The target is a bacterial very short patch repair endonuclease.

Target sequence: MTGRSSRLARSSGSARLGKTEKSVSPSFSPYRATSRQASLTKQKNRSKNTKAELLLRQHIRGFGLHYRICAQFLPGRPDLVFPSAKVVVFCDGDFWHGRHWRRLKANLLKGTNATYWVAKIQANIIRDRRQAGLLRRMGWRVLRFWETDVLRNPDEMARKVKRAVCRNV

Starting binder sequence: MSDIDIFNKKDIKVLRQDLKSQIKKYGEKFKKFVPDKNKKLFEKARDEKLLDKMSNEELFELFELFLDFNPEQ

Here is the predicted structure of the unmutated complex.
């Protein structure tokens, strides 16, 4: 699938971070003896360095911007986090996150396992929307870029990040 | 578990099965559609033993090409 569309990178108004009860895992990992071990385990399971993510980071560093990649407590675990500016960035794979969904759905319905794929991608789209909404209610600006847009125009995507991060200066 | 697991082992199994089916059914027509940069990967995938050993990145690349393929022209 090569469905390309411009990434919607909308900044939301800042929201006061209220005290909300976060979901708490009822079970403990056998590695809870030290927080360093728990952090390293989560980094292994959650750290995926796609070509698009690495390229975007390279261009962002070229602008002198400092990001973090460890976001274990944020909905959807954003690929990049700018804590001071309250900006999060996602690099979404076009297929798995349903770029051009109406067209993708039509193509999937023509293929094998149509019901499986339509249900899978639709569930991912709903999850993305819910997680972005949660982040915005927590006061974060949410930027979502398609991987193919990042690979094709990394400097343009990084400039959108710069504008969002620097808007409050 | 992690919210970043947008796909799982079952999804990969289904995707690999779909690729095998589409290559068997449309492989010769698809060959003409494949961009030059992907032709080596596609020819590798025509051997089911090699397809079974392909990385997820290779599988996703092929699967996305097949999604854009229109066998009816």
């Amino acid at each position: 699938m090569t469905g390309r569309s411009s990434r919607l990178a909308r900044s939301s108004g800042s929201a006061r971070l209220g005290k909300t009860e976060k979901s708490v895992s009822p079970s403990f990992s056998p590695y809870r003896a030290t927080s360093r071990q728990a952090s390293l385990t989560k980094q292994k399971n959650r750290s995926k360095n796609t070509k698009a993510e690495l390229l975007l980071r390279q261009h962002i560093r070229g602008f002198g911007l400092h990001y973090r990649i460890c976001a274990q407590f944020l909905p959807g675990r954003p690929d990049l986090v700018f804590p001071s500016a309250k900006v999060v960035v996602f690099c979404d794979g076009d297929f798995w996150h349903g770029r051009h969904w109406r067209r993708l759905k039509a193509n999937l319905l023509k293929g094998t396992n149509a019901t499986y794929w339509v249900a899978k991608i639709q569930a991912n789209i709903i999850r993305d929307r819910r997680q972005a909404g949660l982040l915005r209610r927590m006061g974060w600006r949410v930027l979502r870029f398609w991987e193919t847009d990042v690979l094709r125009n990394p400097d343009e995507m990084a400039r959108k990040v710069k504008r969002a991060v620097c808007r409050n200066v | 578990m992690s919210d970043i697991d947008i796909f799982n082992k079952k999804d990969i199994k289904v995707l690999r099965q779909d690729l095998k089916s589409q290559i068997k059914k449309y492989g010769e027509k698809f060959k003409k559609f494949v961009p030059d940069k992907n032709k080596k990967l596609f020819e590798k995938a025509r051997d089911e033993k090699l397809l079974d050993k392909m990385s997820n990145e290779e599988l996703f690349e092929l699967f996305e090409l097949f999604l854009d393929f229109n066998p009816e022209q």

All structures and effects on binding described here are computed predictions, not measurements.

The F7Y+D11S mutant is predicted to bind much more weakly than the parent sequence, here the starting binder. Binder F7 rests on target W96, while D11 hydrogen-bonds to target Y116 and forms a salt bridge with K120. Serine cannot supply that charge, a plausible cause, but the mutant has no reliable pose and tyrosine may share the blame.

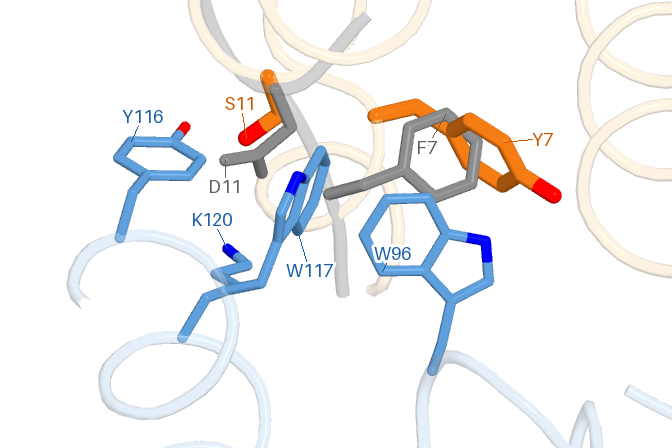
F7Y+D11S on the parent pose near target W96, Y116 and K120, with old side chains gray, new ones orange and target residues blue. These views use one predicted model apiece and draw its polar contacts as dashes; the description keeps to bonds found in a majority of the models.

In comparison to the parent sequence, the binder carrying M1L+E64D+L67M shows a large predicted loss of affinity, and its placement is uncertain. Of the replaced residues, only L67 has steady contacts, packing against target F95 and hydrogen-bonding to N107 through backbone. Flexible methionine may fit there less well than branched leucine.

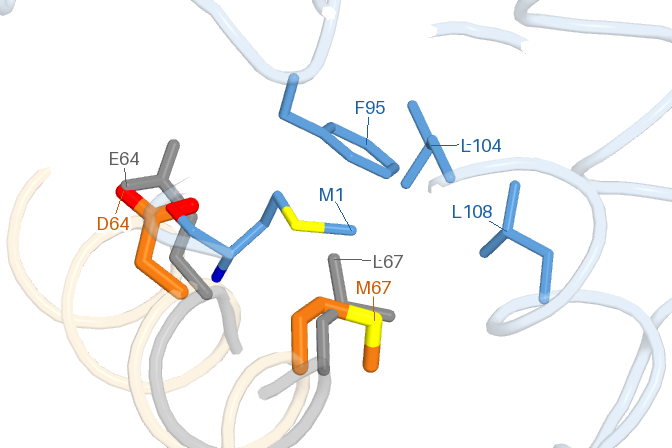
L67M+E64D on the parent pose near target F95, L104 and L108.

With V14H+L15M, the binder is predicted to hold the target more firmly. Histidine keeps valine's packing against target N113, Y116 and W117 and adds a backbone hydrogen bond with N113, while methionine stays on W117. Binder Q17 also gains a hydrogen bond to N113, though I6 loses target H97. The richer polar network may explain the gain, but neither mutation is tested alone. This mutant becomes the parent sequence.

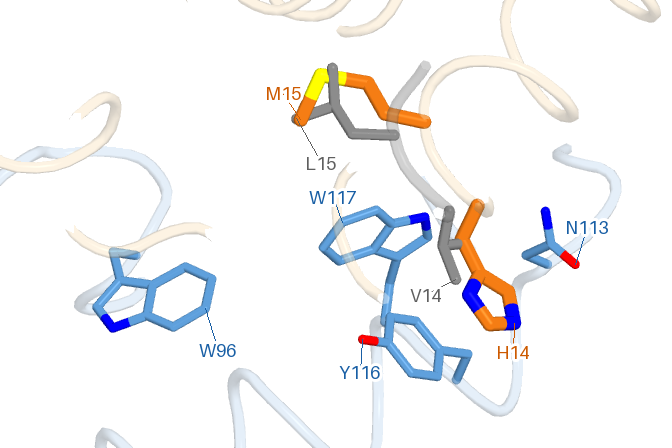
V14H+L15M beside target N113, Y116 and W117.

The D3K+N8F+D11N mutant is expected to bind far more weakly than the new parent sequence, and no dependable pose emerges. Binder D3 now hydrogen-bonds to the backbone of target F95 and W96, whereas N8 only grazes the target. Lysine reverses the charge at position 3, and asparagine keeps the shape of D11 but forfeits its salt bridge to target K120. Either could be costly.

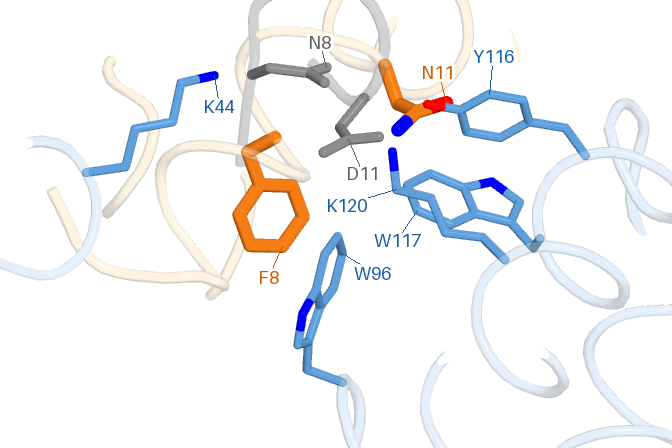
D11N+N8F on the parent pose near target W96, Y116 and K120.

Relative to the parent sequence, D3L+D11V brings a steep drop in computed affinity, with no settled pose. Both aspartates hydrogen-bond to the target, which hydrophobic side chains cannot do. Removing the like charge between binder D3 and target E147 apparently does not compensate.

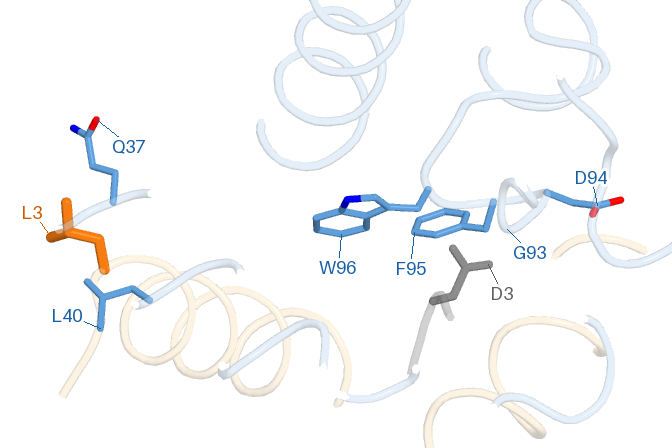
D3L on the parent pose near target G93, F95 and W96.

With S21E+F60A, the modelled binder holds the target much less firmly and cannot be placed reliably. Binder S21 hydrogen-bonds to target T112, and F60 lies against target F95. Glutamate may be too long for the first contact, and alanine too small for the second.

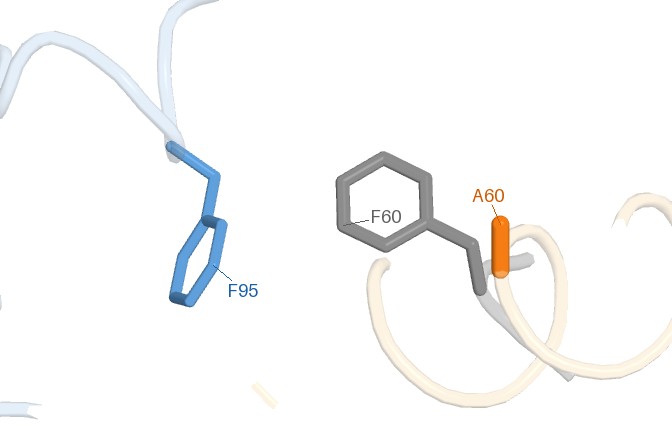
F60A on the parent pose beside target F95.

The I6Q+K10L+F63I mutant is predicted to show much weaker binding than the parent sequence. The replaced residues all touch target aromatics: I6 meets W96, K10 meets Y116, and F63 meets F95 and W117. Polar glutamine and the missing ring at position 63 could both weaken this packing, though there is no trustworthy pose to check.

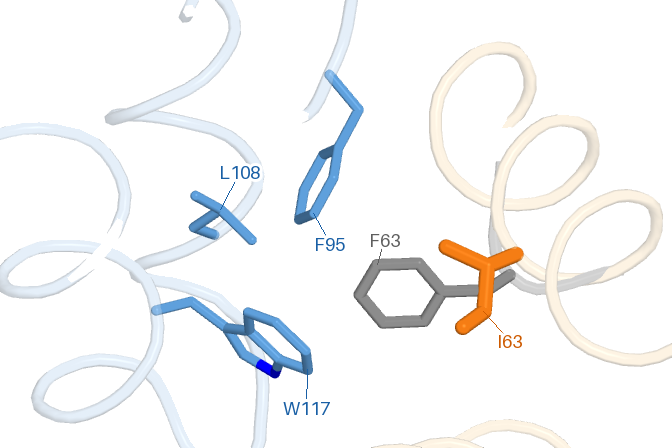
F63I on the parent pose near target F95, L108 and W117.

Compared with the parent sequence, the binder carrying M1Q+I4A+M15A suffers a large predicted loss of affinity and has no clear pose. Binder M1 and I4 lack steady contacts, so suspicion falls on position 15, where alanine is probably too short to reach target W117.

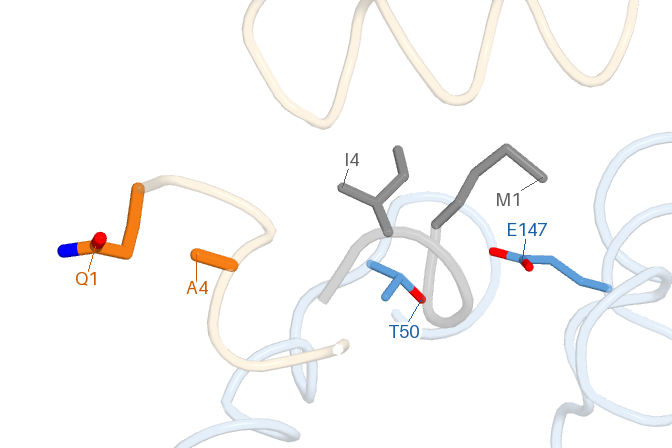
M1Q+I4A on the parent pose near target T50 and E147.

With K10R+M15L+Q17N, the binder is predicted to grip the target far less firmly, in a shifted pose. Leucine still packs against target W117, but arginine only brushes Y116, and the shorter asparagine loses the hydrogen bond from position 17 to target N113. Binder H14 trades its packing and backbone bond with N113 for a different hydrogen bond, and D11 leaves target W96. New contacts from binder I6 and F63 seem insufficient to offset this.

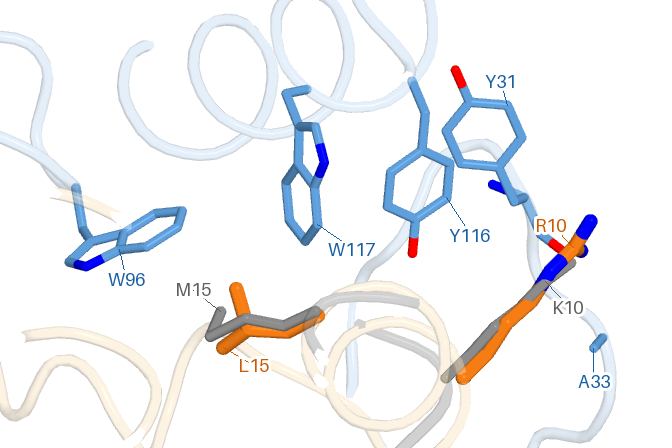
M15L+K10R near target W96, Y116 and W117, with the parent binder laid onto the new pose.

The K10I+F63Y mutant is expected to bind much more weakly than the parent sequence, and its position on the target is unresolved. Tyrosine keeps the ring but may push a hydroxyl into the hydrophobic contact with target F95 and W117. Isoleucine may also cover target Y116 less well than the longer lysine.

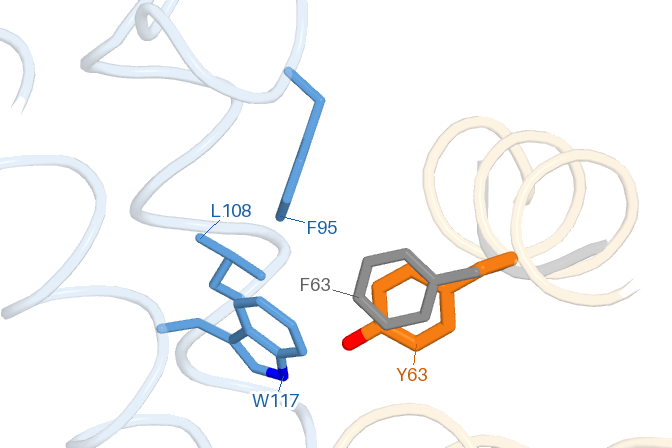
F63Y on the parent pose near target F95, L108 and W117.

In comparison to the parent sequence, D3H+K10M shows a sharp fall in predicted affinity. The binder adopts a different pose in which neither new residue keeps a steady contact. Losing the hydrogen bonds from D3 to the target backbone may release the binder's N-terminal loop, although the methionine could contribute too.

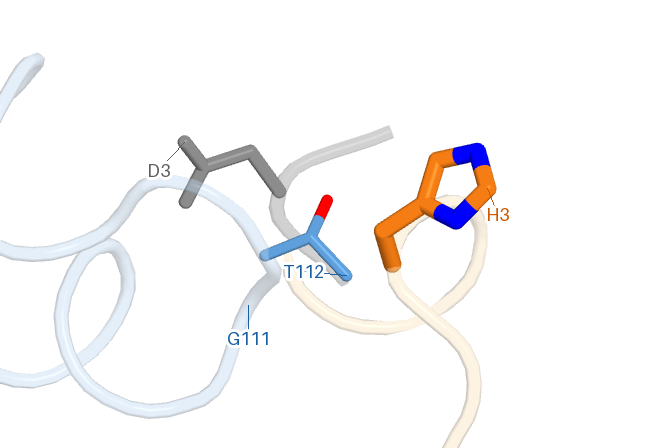
D3H near target G111 and T112, with the parent binder laid onto the new pose.

With H14N+M15W, the modelled binder holds the target much more loosely, without a credible pose. Asparagine offers less surface than histidine to target Y116 and W117, and tryptophan may be too bulky where leucine and methionine both fit against W117.

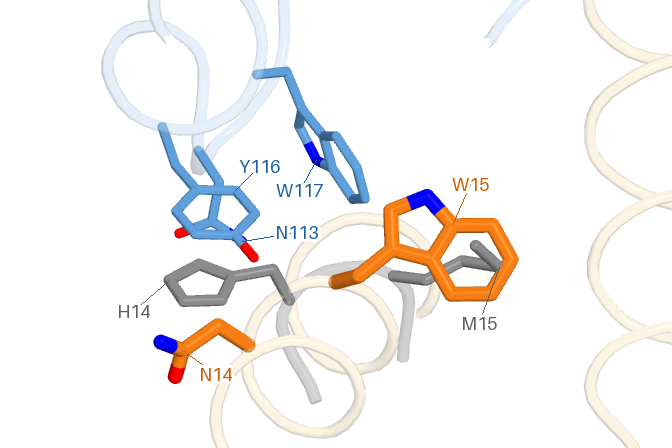
M15W+H14N on the parent pose near target N113, Y116 and W117.

The I6K+D11I+H14I mutant is expected to bind far more weakly than the parent sequence, and no firm placement is found. It swaps a hydrophobic contact with target W96 for a charge, removes the salt bridge to K120, and replaces the ring beside N113. These effects cannot be separated.

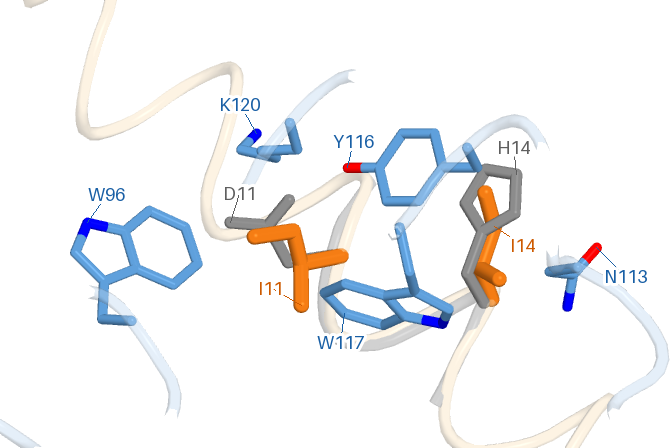
D11I+H14I on the parent pose near target N113, Y116 and K120.

Against the parent sequence, the binder carrying D5H+D11W shows a large computed loss of affinity and sits differently on the target. Position 5 goes from skimming target S47 and T50 to no steady contact. Position 11 leaves target Y116 and K120, its tryptophan settling against F95, L104 and N107 instead. That hydrophobic packing seems a poor substitute for the aspartate's polar bonds.

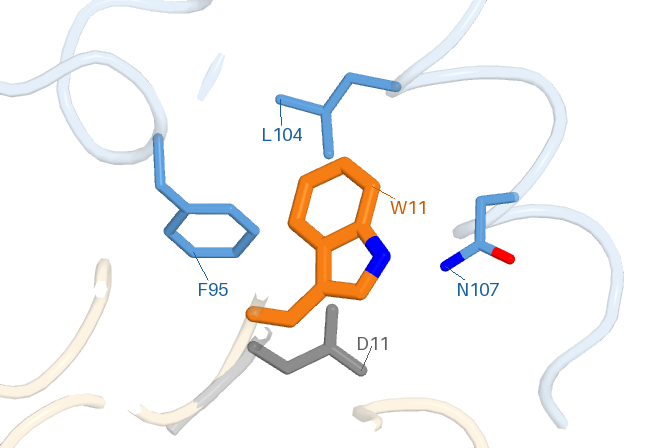
D11W beside target F95, L104 and N107, with the parent binder laid onto the new pose.

With D3S+I6V+D11A, the binder is predicted to hold the target much less firmly, and its pose is undetermined. Every side chain shrinks, so crowding is an unlikely cause. The missing carboxylates and reduced cover for target W96 are more plausible.

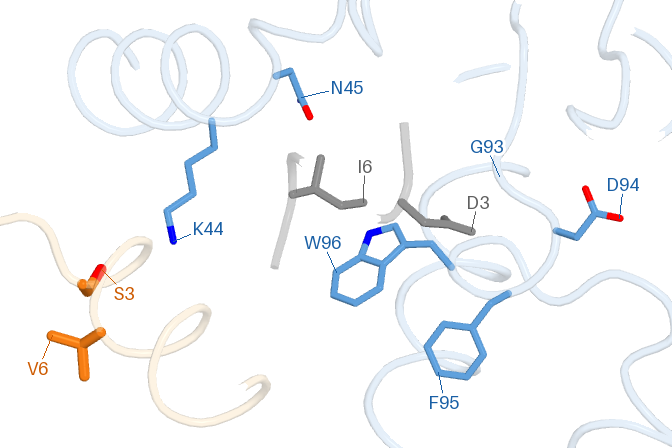
D3S+I6V on the parent pose near target G93, F95 and W96.

The D3E+E64D+L67E mutant is predicted to show far weaker binding than the parent sequence, with no convincing pose. Positions 3 and 64 keep their charge but change length. L67E is more drastic, putting a carboxylate where leucine packs against target F95, L104 and L108, which is probably unfavorable.

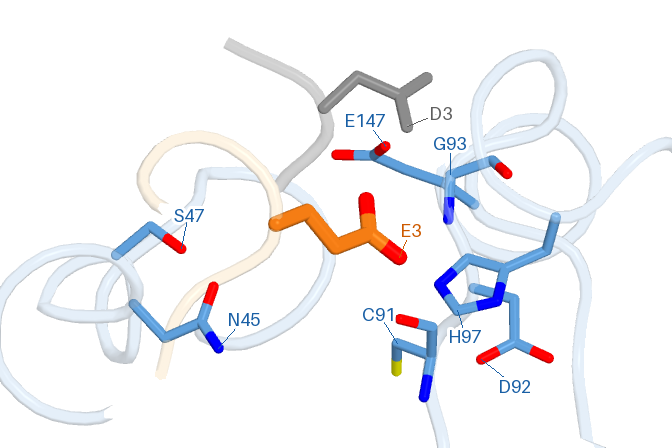
D3E on the parent pose near target G93, H97 and E147.

In comparison to the parent sequence, the binder carrying F7M+K10E+Q22K shows a predicted gain in affinity, with a shift in pose. Methionine keeps phenylalanine's contact with target W96 but not F95. Glutamate packs against target Y116 as lysine did, despite the opposite charge, and position 22 still only skims target G111. These contacts do not explain the gain. All three mutations are kept.

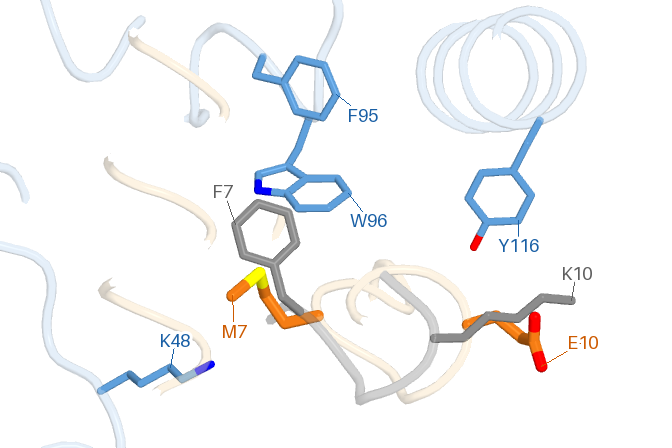
F7M+K10E near target F95, W96 and Y116.

The best design is therefore V14H+L15M+F7M+K10E+Q22K, which has a confidently modelled interface and is predicted to bind far better than the starting binder.

Final sequence: MSDIDIMNKEDIKHMRQDLKSKIKKYGEKFKKFVPDKNKKLFEKARDEKLLDKMSNEELFELFELFLDFNPEQ

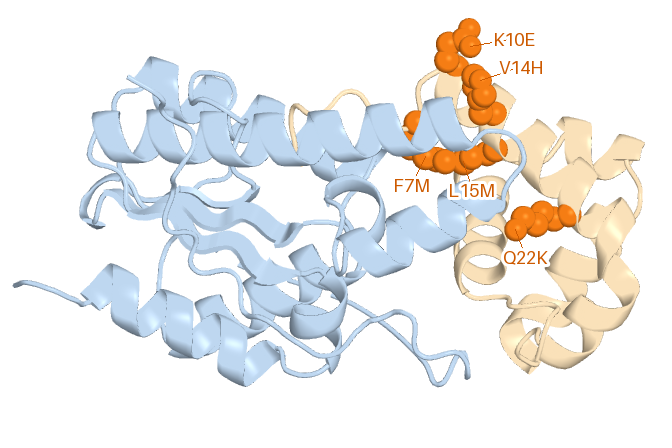
The final complex, with the target pale blue, the binder pale orange and side chains that differ from the start as orange spheres.

The predictions favor a binder that covers the target's aromatic F95, W96, Y116 and W117 and surrounds that packing with polar bonds. Aspartate at binder position 11 looks central, pairing with target K120 and hydrogen-bonding to Y116. Every mutant that replaces it fares much worse, though always alongside other mutations. The same holds for binder D3, which in the final pose forms a salt bridge with target R127.

Along the binder's first helix, the models favor histidine at 14 and hydrogen-bonding Q17 and D18 against target N113, with a small polar S21 at target T112. Position 10 accepts lysine or glutamate against target Y116. Medium-sized hydrophobic side chains suit binder positions 6, 7 and 15 over target W96 and W117, while binder F60, F63 and L67 enclose target F95.

Since mutations come in groups, the cautions for single positions are inferences. The predictions argue against removing either aspartate at 3 or 11, shortening Q17, using very small or very bulky residues at 15, dropping the rings at 60 or 63, and adding polar or charged groups at 6, 63 or 67.